# Shaping an antibody interface with a YlmC/YmxH sporulation protein

A phenylalanine just beyond a short helix of the target reached between the heavy and light chains of the starting antibody Fv. The target was a YlmC/YmxH family sporulation protein from Bacillota. All structures and binding effects described here were computed, not measured.

Target sequence: MVKISDMREKEVINIRDGSRIGVIDDVEVDLGKGIVTAIIIPAPGKVFSFFGKNQDLVIHWKDILKIGIDIILVDLKEVE

Starting design: VH: QITLKESGPTLVKPTQTLTLTCTFSGFSINTPEFHDSWIRQPPGKALEWLASIILGVIKNYNPSLKSRLTVTKDTSKNQVVLTMTNMDPVDTATYYCARVDSGDNIYWGQGTLVTVSS VL: DIQMTQSPSSLSTSVGDRVTITCRASQDIDDDLAWYQQKPGKAPKLLIYDADTLQSGVASRFSGSGSGTDFTFTISSLQPEDVATYFCQQYDDLPPTFGQGTKLEIK

Modelled complex:
């Protein structure tokens, strides 16, 4: 139905403020259940880390509202 | 084309709360949002990082100042806002906002001098 | 916090001279080091990141080297427009921290 490679072409949009978060690079899978548990947005280039940690953003499946043709809608609160 | 502009008061009394706004303009609608920061520079001294908001969702604060700082983002206004409580004369500095994009470009505002004096 | 110590604090030299500035980190930061140029009343300008990678649009007379704790910034042939304060910044760990700067002047 939806391939991982198709998901890499989709923009991730946070519905709370309409911001473009990025594009996924990877997924987390629960091997025991055979299900996808999260999508992963990779840390960008090194200059991005000048004033913050260079970490991937993990978006758990419960925060994904819809996977459309061109976009993935998520509902993320600001975190510290 | 891309510009960042700091705005807010230039004179603040001790104990007051400083609110600074960084307004972004000239960016492409296709540019992903990723990393906005506040940095200050006391006259004649080293730069000091204050806070960042990353990918629109992750906030990082300088641990030495964390209890006094709040960073927020208003996407509808293209603004990032810094609030710093309990200002003291030692907080006198030029305050900069900065943005880093995914193409390894860093953009700085012109800076705004904030003087804390009674 | 990781302290960044620059040497010298100021330097006065002639157009065409080779300029060398050093930066020492209080712990191993791999190559997570940037060099900036700052002219009076202006925001910093990024010159070098990852210790030795020249930022796009920056003149080739600027270079950097080092890893771990000891880093060097070099201007191969000083030009009049290079009068500024230069400083390093580490981004290996939070909080990112900056050197106190080296003020470069022309005799």
């Amino acid at each position: 139905m939806v391939k991982i490679s198709d998901m890499r072409e989709k923009e991730v949009i946070n519905i709370r403020d309409g911001s473009r978060i990025g594009v996924i690079d990877d997924v987390e899978v629960d091997l025991g259940k055979g299900i996808v548990t999260a999508i992963i947005i990779p840390a960008p280039g090194k200059v991005f880390s000048f004033f913050g940690k260079n970490q991937d953003l993990v978006i758990h499946w419960k925060d994904i509202l819809k996977i459309g043709i061109d976009i993935i809608l998520v509902d993320l609160k600001e975190v510290e | 084309q891309i510009t960042l502009k700091e705005s807010g008061p230039t004179l603040v009394k001790p104990t007051q709360t400083l609110t600074l706004t960084c307004t972004f303009s000239g960016f492409s609608i296709n540019t992903p949002e990723f990393h906005d920061s506040w940095i200050r520079q006391p006259p004649g001294k080293a730069l000091e990082w204050l806070a960042s908001i990353i990918l629109g969702v992750i906030k990082n604060y300088n641990p030495s100042l964390k209890s006094r700082l709040t960073v927020t983002k208003d996407t509808s206004k293209n603004q990032v806002v810094l609030t710093m409580t309990n200002m003291d004369p030692v907080d006198t500095a030029t305050y900069y906002c900065a943005r880093v994009d995914s193409g390894d470009n860093i953009y700085w505002g012109q800076g705004t001098l904030v003087t804390v004096s009674s | 916090d990781i302290q960044m110590t620059q040497s010298p604090s100021s330097l006065s030299t002639s157009v065409g001279d080779r300029v060398t500035i050093t930066c020492r980190a209080s712990q191993d930061i791999d190559d997570d080091l940037a060099w900036y140029q700052q002219k009076p009343g202006k925001a910093p300008k990024l010159l070098i990141y990852d210790a030795d990678t020249l930022q796009s649009g920056v003149a080739s007379r600027f270079s950097g080297s080092g890893s771990g704790t000891d880093f060097t910034f070099t201007i191969s042939s000083l030009q009049p427009e290079d009068v500024a304060t230069y400083f390093c910044q580490q981004y290996d760990d939070l909080p990112p921290t900056f050197g106190q700067g080296t003020k470069l002047e022309i005799k």

Numbering is sequential along each chain. That phenylalanine was target F51, and its neighbours F48 and F50 faced the heavy and light chains, respectively.

## Heavy-chain D104->K / light-chain P96->V

If tested, this variant was expected to come out level with the start, which was retained. Heavy-chain K104 still touched target V47 but lost the aspartate's hydrogen bond to its backbone. Light-chain V96, like proline, offered target F51 a small nonpolar surface.

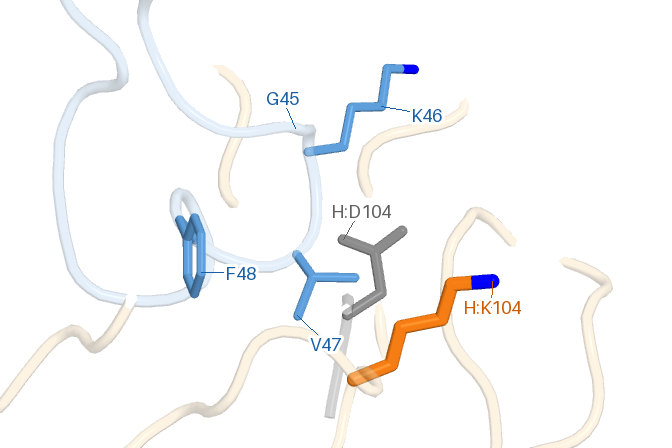
Heavy-chain D104->K near target K46 and V47, with the old side chain gray, the new one orange and target residues blue. Here and below, any dashes link polar atoms that lie close in one sampled model; the description keeps to bonds found in a majority of the models.

## Heavy-chain L55->F

Predicted engagement of the target by this variant intensified, and the mutation was carried forward. Phenylalanine kept leucine's contact with target L57, while heavy-chain I106 gained contacts with target V47 and F50. The larger ring probably fitted the nonpolar surface around target L57 more fully.

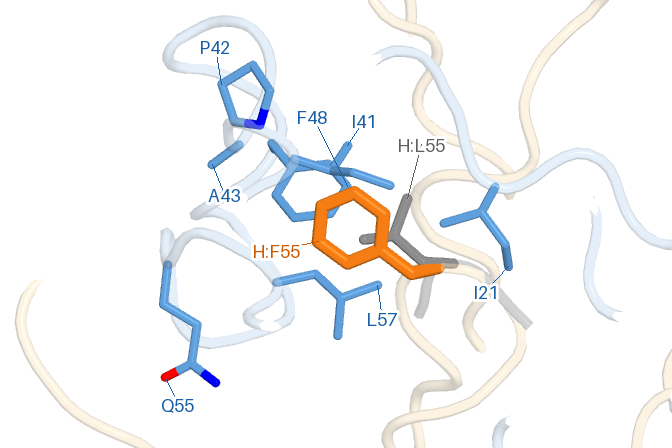
Heavy-chain L55->F with target I41, F48 and L57.

## Heavy-chain P32->Y

Following this mutation, the antibody was predicted to bind about as strongly as before, so proline stayed. Proline had only grazed target R20, whereas tyrosine lay against target G22 and V23. Light-chain Y49 lost contact with target K46, possibly offsetting that gain.

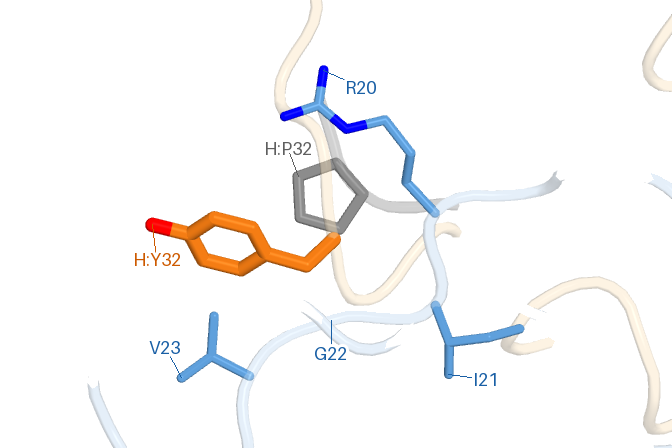
Heavy-chain P32->Y with target R20, G22 and V23.

## Heavy-chain F34->P / light-chain D32->S

In a test, this pair was expected to roughly match the best design so far, and it was set aside. Either residue at heavy-chain position 34 scarcely reached target F48. Light-chain S32 gave up a salt bridge to target K46, suggesting that this charge pair was dispensable.

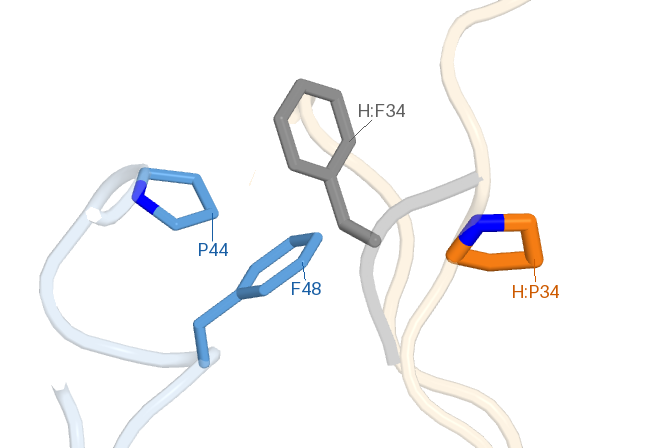
Heavy-chain F34->P with target P44 and F48.

## Heavy-chain G56->Y/D104->I

Modelled engagement by this variant waned, and it was dropped. Tyrosine added a contact with target S19, where glycine had merely brushed target E78. Isoleucine touched target V47 and F50 but could not replace aspartate's hydrogen bonds to the backbone of target K46 and V47. Lysine had been tolerated here, so losing aspartate was probably not the whole explanation.

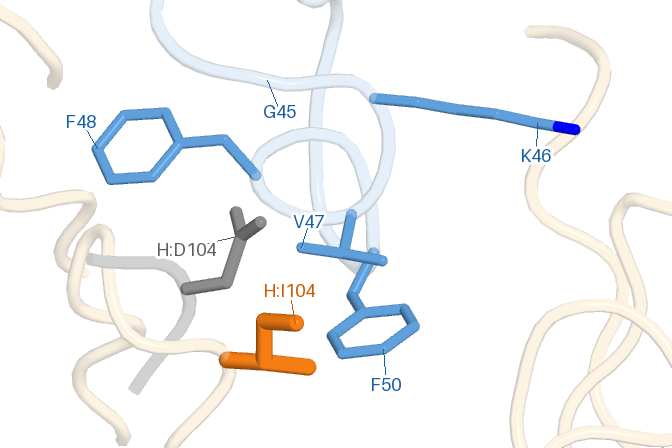
Heavy-chain D104->I with target K46, V47 and F50.

## Heavy-chain I29->L/I58->R

After these mutations, predicted binding was about as strong as before, and neither was kept. Leucine preserved a backbone hydrogen bond to target R20. Arginine exchanged nonpolar contacts with target L57 and V79 for hydrogen bonds to the backbone of target Q55 and D56, apparently an even trade.

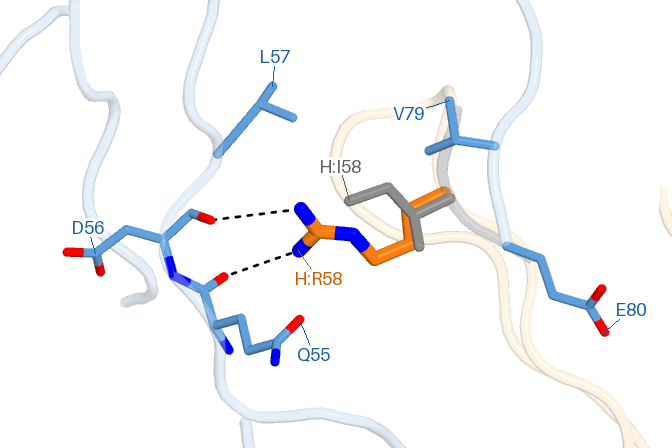
Heavy-chain I58->R with target Q55, D56, L57 and V79.

## Heavy-chain H35->V / light-chain D32->Y

If tested, this variant was expected to finish level with the best design so far, which stood. Valine still nestled against target F48 and F51, although histidine's hydrogen bonds to their backbone disappeared. Tyrosine lost the salt bridge to target K46. Packing seemed to matter more here than those polar links.

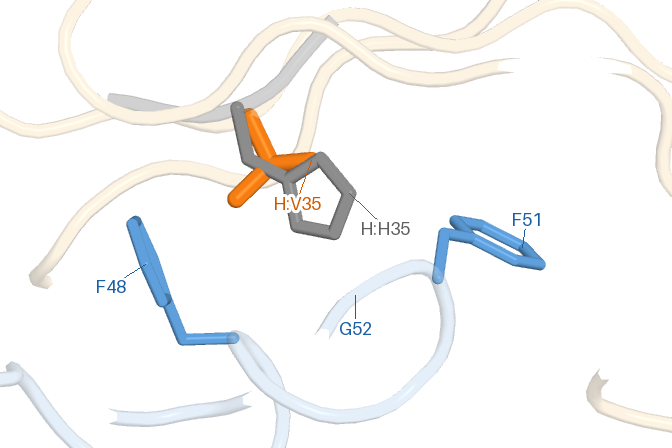
Heavy-chain H35->V with target F48 and F51.

## Heavy-chain G56->E / light-chain Y91->N

Computed engagement by this variant weakened, and it was discarded. Unlike glycine, glutamate hydrogen-bonded to target S19, but it also put negative charge near target D17. Asparagine touched target S49 and F50 and bonded to the former's backbone, yet removed an aromatic neighbour of the latter. Either repulsion or the missing ring could have been responsible.

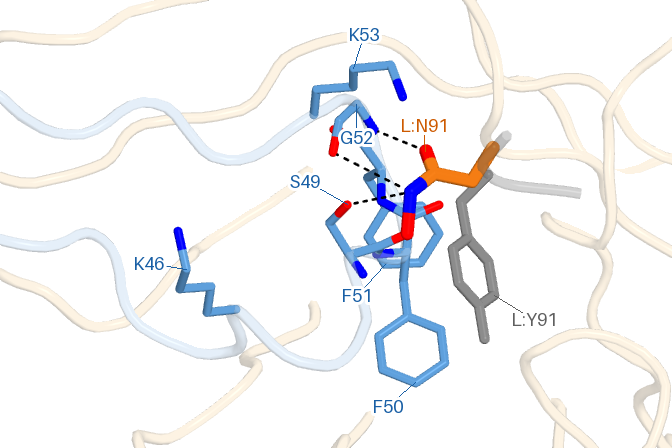
Light-chain Y91->N with target S49 and F50.

## Heavy-chain E33->Y/I58->V

Following these mutations, the antibody was predicted to bind far more strongly, and both were carried forward. Glutamate had offered only a backbone hydrogen bond with target R20. Tyrosine paired its backbone with target I21, hydrogen-bonded to the backbone of target V23, and settled against target G22, I41, P44 and F48.

Valine retained contact with target V79 but lost target L57. An aromatic ring filling a largely nonpolar patch was the likelier source of the gain, although neither mutation was tried alone.

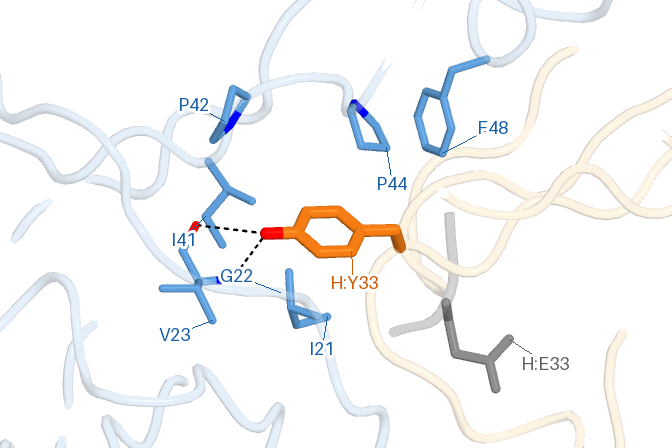
Heavy-chain E33->Y with target I21, V23, I41, P44 and F48.

## Heavy-chain N30->R/D36->A

If tested, this variant was expected to come out ahead, and it became the best design so far. Asparagine had hydrogen-bonded to the backbone of target G18 and R20. Arginine lay along target G18 and S19 and bonded to the backbone of target D17 and R20, so its length may have suited this loop. Heavy-chain position 36 made no lasting target contact before or after, but alanine could have helped indirectly.

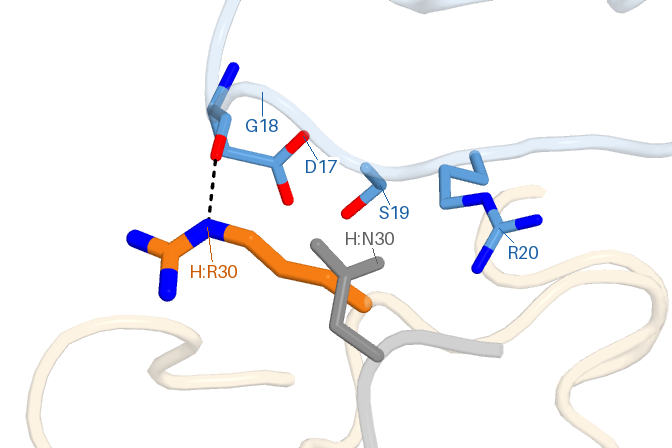
Heavy-chain N30->R with target D17, G18, S19 and R20.

## Heavy-chain Y33->P/I54->L

Predicted engagement by this variant waned, and it was not kept. Of tyrosine's contacts, proline retained only target P44; it has neither an aromatic ring nor a backbone hydrogen to donate. Leucine touched target F48 and G52 just as isoleucine had, making proline the likelier cause.

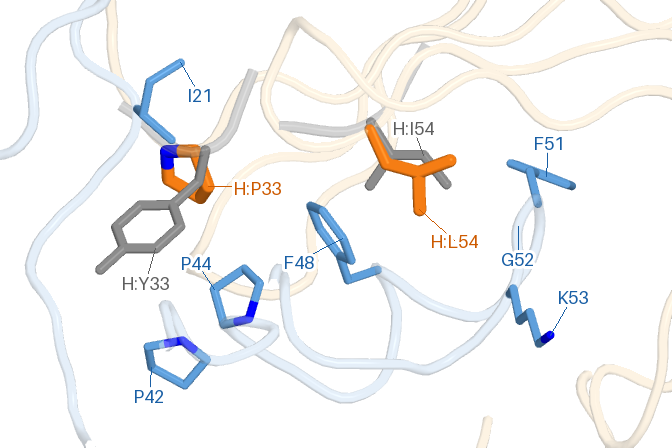
Heavy-chain Y33->P/I54->L with target I21, P44, F48 and G52.

## Heavy-chain Y33->I/V57->W

With these mutations, the antibody was predicted to bind far more weakly, and both were rejected. Isoleucine kept target I21, P44 and F48 as partners but lost G22, V23 and I41. Tryptophan spread across target N14, R16 and L76 through E78, making new hydrogen bonds but losing valine's backbone pairing with target V79. Its wider footprint did not rescue the variant.

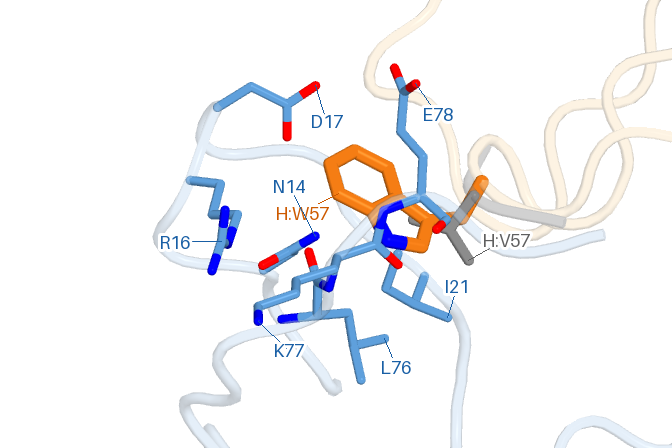
Heavy-chain V57->W with target N14, R16, L76, K77 and E78.

## Heavy-chain Y33->R/F55->N

In a test, this pair was expected to fall far behind the best design so far, which remained in place. Arginine kept only the backbone bond with target I21 and contact with target P44. Phenylalanine had covered target I41, P42, A43, F48, D56 and L57, of which asparagine reached only the last. Two polar replacements probably left the hydrophobic patch poorly covered.

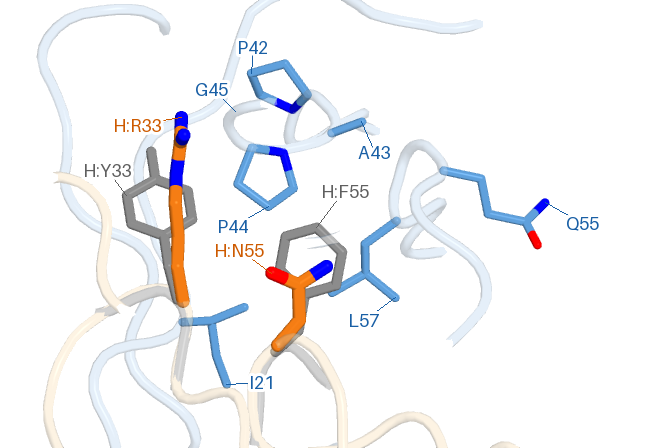
Heavy-chain Y33->R/F55->N with target I21, P42, A43, P44 and L57.

## Heavy-chain R30->N/H35->G

Modelled engagement by this variant diminished, and it was dropped. Asparagine touched target R20 without arginine's hydrogen bonds to that loop. Glycine lost histidine's contacts with target F48 and F51. The tolerated valine had preserved that packing, so a cavity may have contributed.

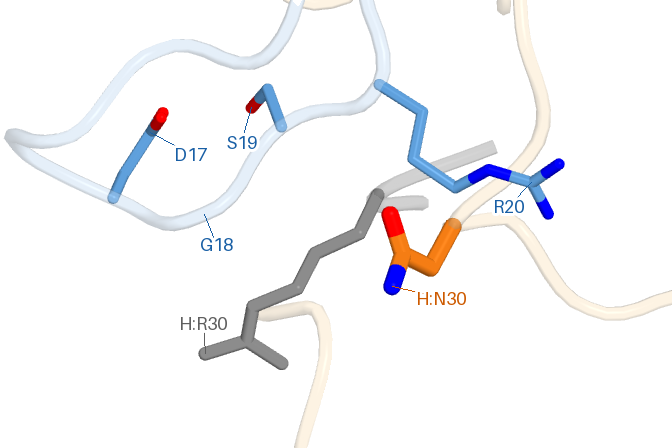
Heavy-chain R30->N with target D17, G18, S19 and R20.

## Heavy-chain Y33->H/D104->I

Following these mutations, predicted binding was weaker, and neither was retained. Histidine kept the bond with target I21 and contact with target G22 but lost tyrosine's wider nonpolar reach. Isoleucine touched target F50 in place of aspartate's packing and hydrogen bonds along target G45 through V47. Either loss could have mattered.

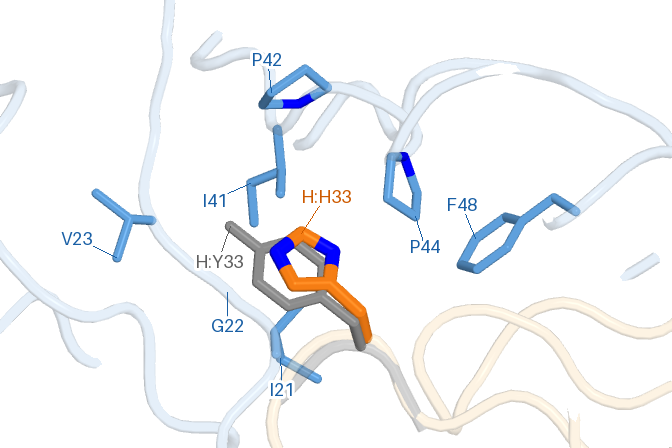
Heavy-chain Y33->H with target I21, G22, I41, P44 and F48.

## The final design and what the predictions favored

The best design overall carried heavy-chain N30->R/E33->Y/D36->A/L55->F/I58->V. It was predicted to bind far more strongly than the start, through a confidently modelled interface.

Final design: VH: QITLKESGPTLVKPTQTLTLTCTFSGFSIRTPYFHASWIRQPPGKALEWLASIIFGVVKNYNPSLKSRLTVTKDTSKNQVVLTMTNMDPVDTATYYCARVDSGDNIYWGQGTLVTVSS VL: DIQMTQSPSSLSTSVGDRVTITCRASQDIDDDLAWYQQKPGKAPKLLIYDADTLQSGVASRFSGSGSGTDFTFTISSLQPEDVATYFCQQYDDLPPTFGQGTKLEIK

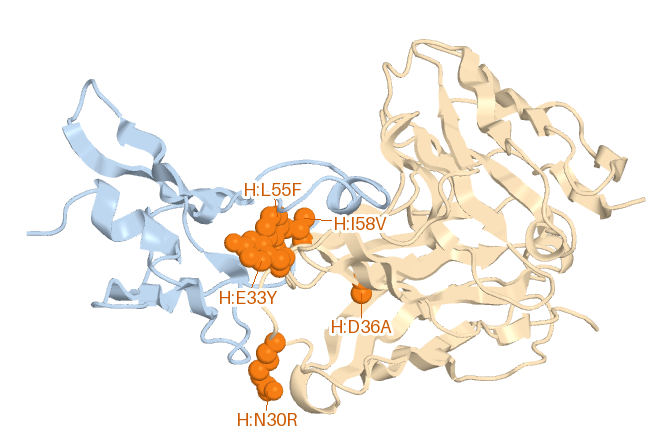
The final complex, with the target pale blue, the binder pale orange and side chains that differ from the start as orange spheres.

The predictions favored large aromatic side chains, heavy-chain Y33 and F55, over the nonpolar patch around target I41 and F48. Only the phenylalanine's benefit was isolated, but every variant replacing the tyrosine fared worse. They also favored keeping target F50 and F51 enclosed, with a space-filling residue at heavy-chain position 35 and an aromatic one at light-chain position 91. Around this core, the preferred design bonded to the target backbone through a long heavy-chain R30, a compact V57 and an acidic D104.

Mutations to avoid, each judged only in a pair, included smaller or charged replacements for those aromatics, bulk or negative charge at heavy-chain position 56, and heavy-chain H35->G, V57->W and D104->I. Heavy-chain positions 32 and 58 and light-chain position 32 appeared more forgiving.